The target was Endonuclease II.

Target sequence: MTLEENGFTKIAELFIGDNDRIDRTFAKDPTLKHLIYAFDVDGTVAYIGQTKNLYKRMDSYANGKYWSNTNKSHIEKSEILEDAVRSGLSVSVWIKHCFKIIITTPSGSNVIADLDAEEKRYIEMFDPPLNTKLRSKK

Starting binder: GEAAREARREELRAEIEAIVEEYIPHLDAREMVDRLIEELAYYPVTVTLKKDGDGMPMINATINV

All structures and outcomes here were computed, and none was measured.

The first design combined M56W and P57E and was predicted to impair binding. The binder's M56 had nestled among target H34, C98, F99, K100, D114 and L115, while P57 had hydrogen-bonded to target K100 through the backbone. Tryptophan may have been too bulky there, but the mutant could not be placed reliably on the target. The starting binder remained the current lead.

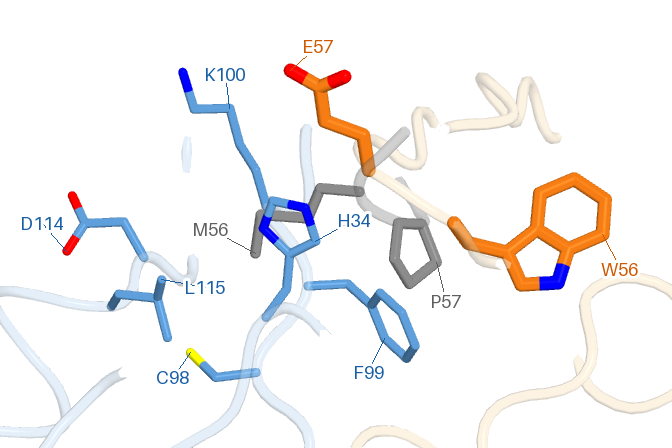
M56W and P57E near target H34, F99 and K100, with old side chains in gray, new ones in orange and target residues in blue. Here and below, any dashes link polar atoms that lie close in one sampled model; the text goes by what most predictions agree on, which may be fewer bonds.

With D28Y and A41K, computed binding went up. In a binder loop, D28 had only grazed target G7, whereas Y28 lay against target T9, I95 and H97 and formed a backbone hydrogen bond with H97. Position 41 had no lasting contact either way, so the aromatic ring was the likelier contributor, although the binder's L27 and L40 lost contacts. This design became the current lead.

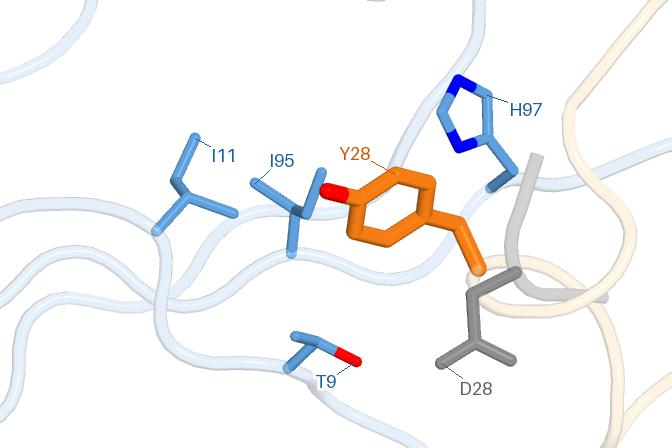
D28Y beside target T9, I95 and H97, with the old binder overlaid on the new pose.

D52E with M56L was predicted to be very harmful. The binder's D52 had formed a salt bridge with target K100, which M56 also touched. Both mutations were conservative, yet no dependable binding mode emerged, suggesting that side-chain length or shape mattered at one or both positions.

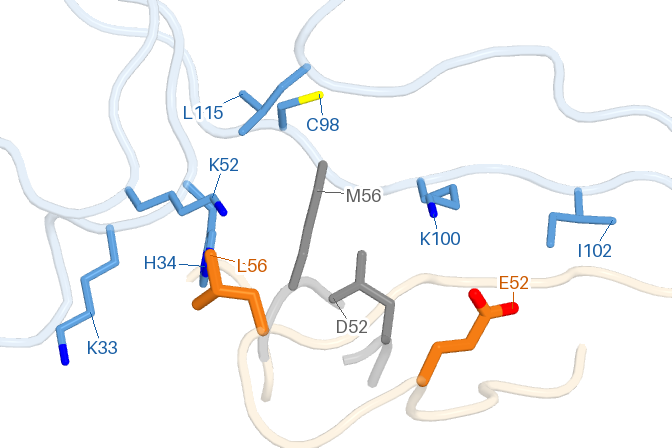
M56L and D52E overlaid on the earlier pose, near target H34, C98 and K100.

Computed binding fell steeply with R35W and G55Y. The binder's R35 had paired with target E118, despite the nearby positive charges of target K96 and R121, and G55 had just brushed target H34. The new complex was too uncertain to interpret, but a lost salt bridge or crowding where glycine had been could have contributed.

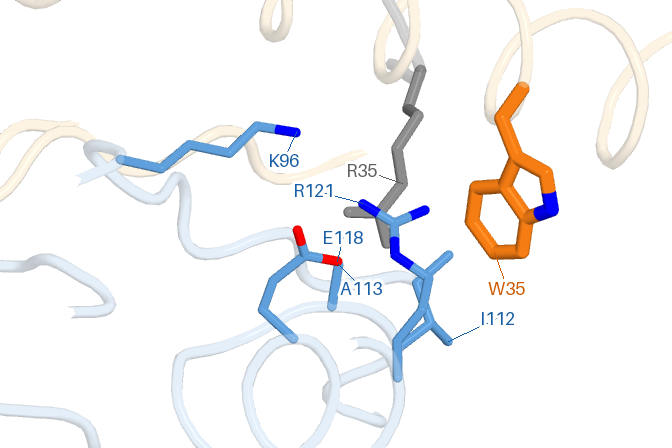
R35W near target K96, E118 and R121.

M32L and M58V together were predicted to impair binding. From the binder's second helix, M32 had reached target K96, F99, I101 and E118, while M58, on the second strand, had rested against target K100 and I102. Shorter, branched side chains perhaps could not span these surfaces, though there was no trustworthy model to check.

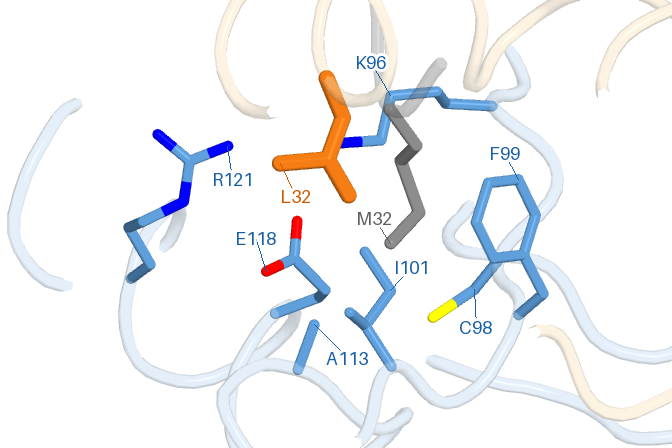
M32L overlaid on the earlier pose, among target K96, F99, I101 and E118.

A design carrying Y28Q and N60F lowered computed binding. The binder's Q28 still touched target T9 but traded ring packing on I95 and H97 for hydrogen bonds. F60 stayed against target I102 without the hydrogen bond that asparagine had made to T104, and the salt bridge from binder D52 to target K100 disappeared. Any of these losses might have mattered.

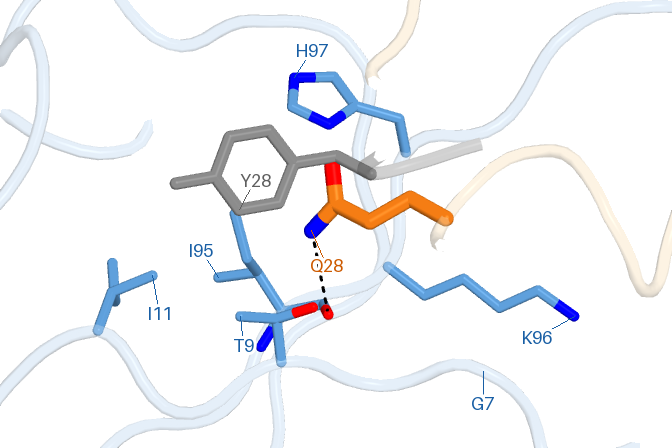
Y28Q beside target T9, I95 and H97.

E31L plus M56N was predicted to impair binding severely. The binder's E31 had formed salt bridges with target K96 and R121, which leucine could not make, and asparagine put a short polar group where methionine had met target F99 and L115. Both were plausible costs, but the mutant's position on the target was unresolved.

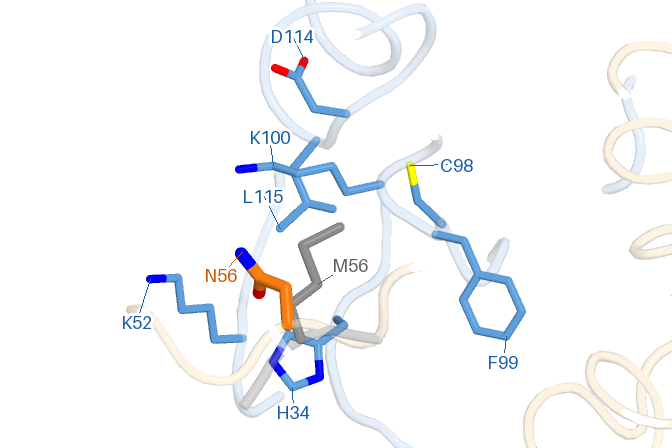
M56N among target H34, C98, F99 and L115.

Pairing E39I with M56Q was predicted to be harmful. The binder's E39 had leaned on target I112. Glutamine had roughly methionine's reach, so the result hinted that position 56 also needed a nonpolar tip, although no reliable structure was available to separate the two effects.

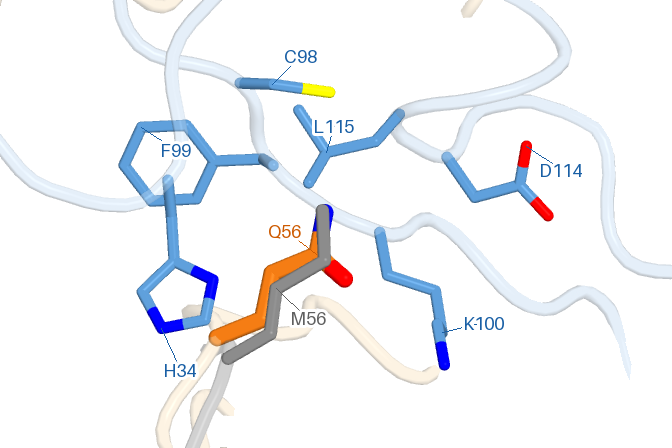
M56Q near target H34, F99 and L115.

When D54Q accompanied M56Q, computed binding dropped sharply. In the loop between the binder's strands, D54 had made a salt bridge with target K52 and a backbone hydrogen bond to target H34. Removing that charge may have compounded the loss of methionine; the model settled on no clear arrangement.

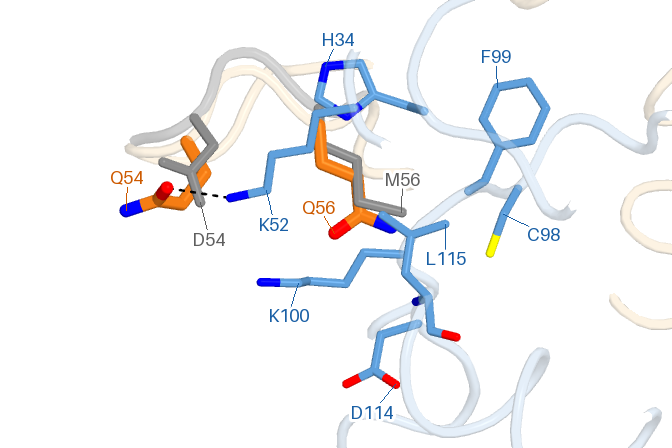
M56Q and D54Q beside target H34, K52 and F99.

V33A and P57A sent computed binding down. The binder's V33 had touched target F99, and P57 had bonded to the backbone of target K100. Alanine offered less nonpolar surface at one site and less rigidity at the other, either of which might explain why no convincing complex formed.

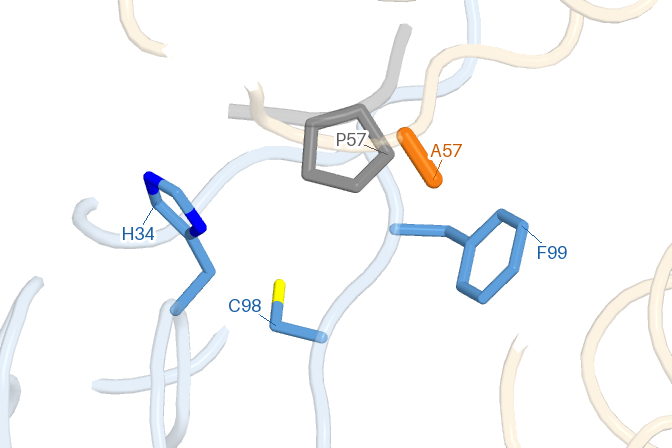
P57A near target H34, C98 and F99.

The combination of Y28D and V33A was predicted to be strongly harmful. It removed the binder ring that had covered target T9, I95 and H97 and trimmed the side chain next to target F99. The resulting geometry was uncertain, but the outcome fitted the idea that tyrosine had supported the current lead.

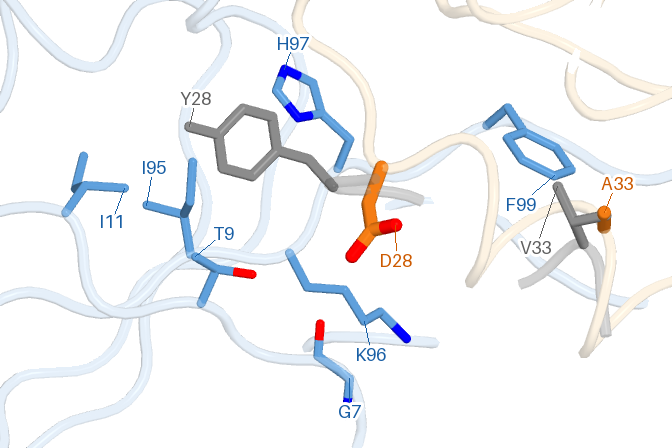
Y28D and V33A overlaid on the earlier pose, near target T9, I95, H97 and F99.

For V33M with L36N, computed binding was much lower. These residues of the binder's second helix had contacted target F99 and I101, respectively. Methionine may have crowded the first, or asparagine may have been too polar for the second; no credible placement was found to tell.

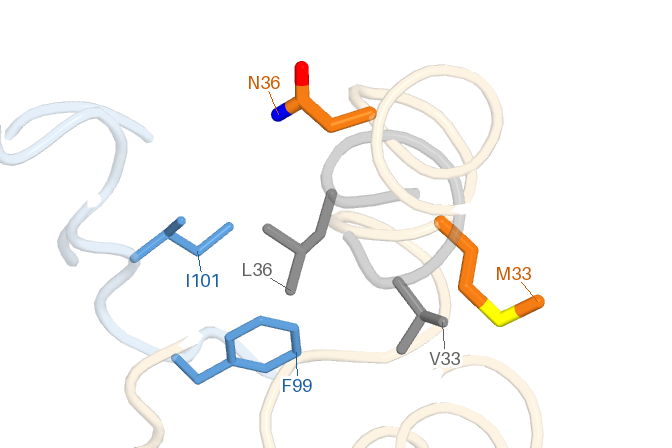
L36N and V33M overlaid on the earlier pose, beside target F99 and I101.

E15R and P57D were predicted to improve binding. The binder's D57 kept the backbone bond to target K100, added a hydrogen bond to target H97 and touched F99. Position 15 made no persistent contact before or after. The binder also shifted, bringing R9, R13 and E17 of its first helix onto target P106, T105 and I103, while Y28 left target T9 and I95. The gain may therefore have reflected the whole rearrangement. Both mutations joined the current lead.

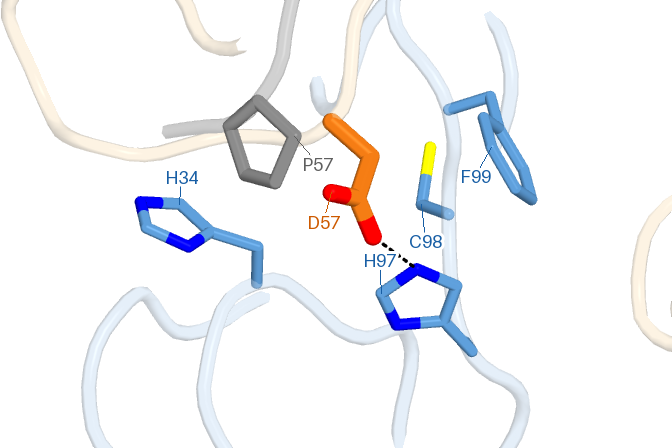
P57D beside target H34, H97 and F99.

I24N with I63T was predicted to be harmless, leaving binding about level. Binder position 24 exchanged nonpolar contact with target I101 and A113 for a hydrogen bond to E118. T63 lost target I103 but held the backbone bond to T104, and binder R13 picked up target I103 and N110. Gains and losses apparently balanced, and neither mutation was kept.

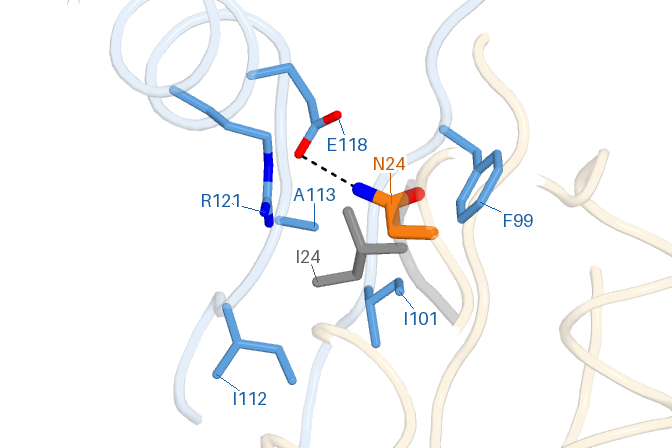
I24N among target I101, A113 and E118.

Introducing I16Y and D57H cut computed binding substantially. Binder position 16 only skimmed target I103 with either side chain. H57 retained target F99 and the backbone bond to K100 but lost the hydrogen bond to target H97. That loss was a possible cause, though the contacts hardly explained so large a drop.

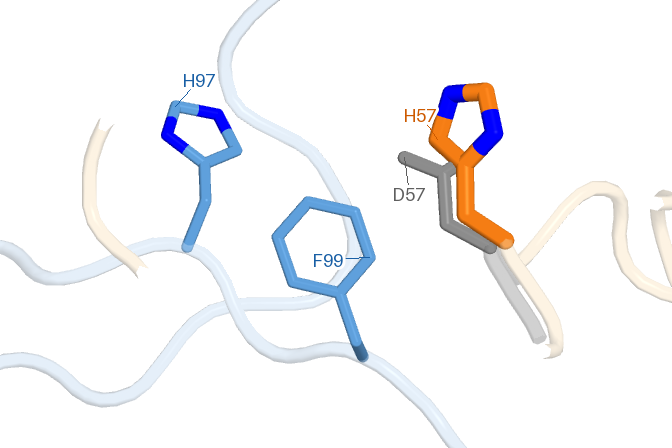
D57H next to target H97 and F99.

D57W and I63S were predicted to impair binding greatly. Both binder positions kept their backbone bonds, but W57 lacked the hydrogen bond to target H97 and S63 no longer reached target I103. The binder's R9 and R13 also let go of target P106 and T105. Since the I63T design had tolerated losing I103, suspicion fell more on position 57.

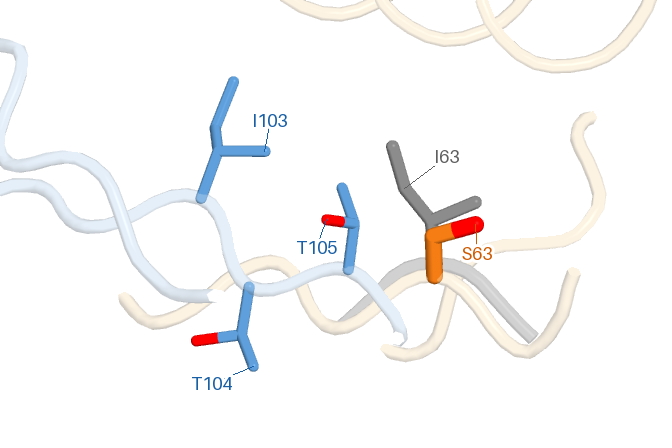
I63S beside target I103, T104 and T105.

Computed binding was essentially unchanged by E17S and D54N. The binder's S17 largely withdrew from target I103 and I112, while N54 lost the salt bridge to target K52 but preserved the backbone bond to H34. That charge pair seemed dispensable, or was offset by new contacts from binder R13 and I59. The current lead stayed as it was.

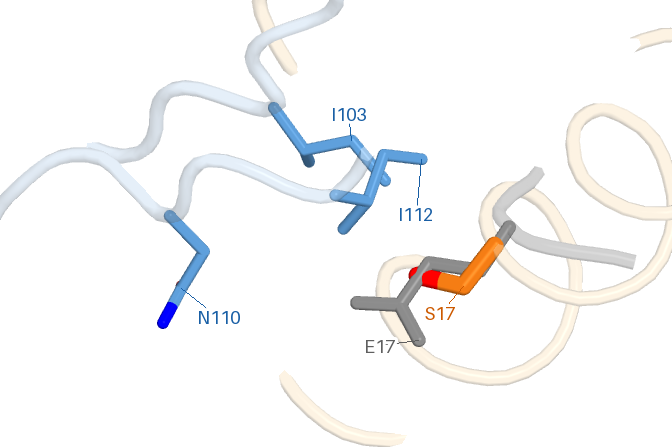
E17S near target I103, N110 and I112.

Y28H together with A61V was predicted to be helpful. The binder's Y28 had by then been resting on target G7 and K96, whereas H28 only grazed target F99. V61 kept alanine's backbone bonds to target I102 and T104, and valine's preference for strands may have steadied that pairing. Elsewhere, binder E21 gained a salt bridge to target R121, and R13 moved from target T105 to I103 and N110. Neither mutation could be credited alone, and both entered the current lead.

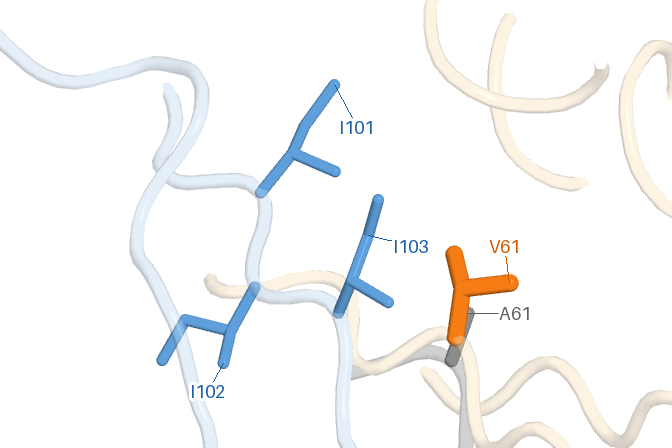
A61V beside target I101, I102 and I103.

That design was the best overall, with predicted binding far better than at the start. It carried E15R, D28H, A41K, P57D and A61V.

Final binder: GEAAREARREELRARIEAIVEEYIPHLHAREMVDRLIEELKYYPVTVTLKKDGDGMDMINVTINV

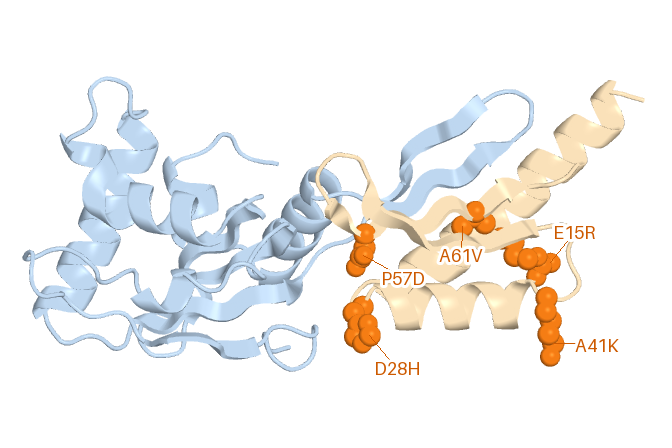
The whole final complex, with the target in pale blue, the binder in pale orange and side chains that differ from the start as orange spheres.

The predictions favored a binder strand paired with target K100, I102 and T104 through the backbone of positions 57, 59, 61 and 63, with nonpolar M58, I59, V61 and I63 along it. They also favored methionine at 56, against target H34, C98, F99 and L115: every design replacing it fared worse, although each carried a second mutation. At 57, designs with aspartate did best and those with aromatic rings did poorly. Its hydrogen bond to target H97 was absent from the final model, so the reason remained uncertain.

Around that strand, the preferred binder covered target F99, I101 and I112 with nonpolar helix residues such as V20, I24 and M32, and reached target I103 and N110 with R13. Acidic E21, D52 and D54 faced target R121, K100 and K52, though the charge at 54 appeared negotiable, as did nonpolar side chains at 24 and 63. Tyrosine at 28 seemed useful only before the binder shifted. With the caution that all mutations came in pairs, the predictions argued against replacing M56, putting a bulky ring at 57, or trimming the nonpolar side chains that met target F99 and I101 from the binder's second helix.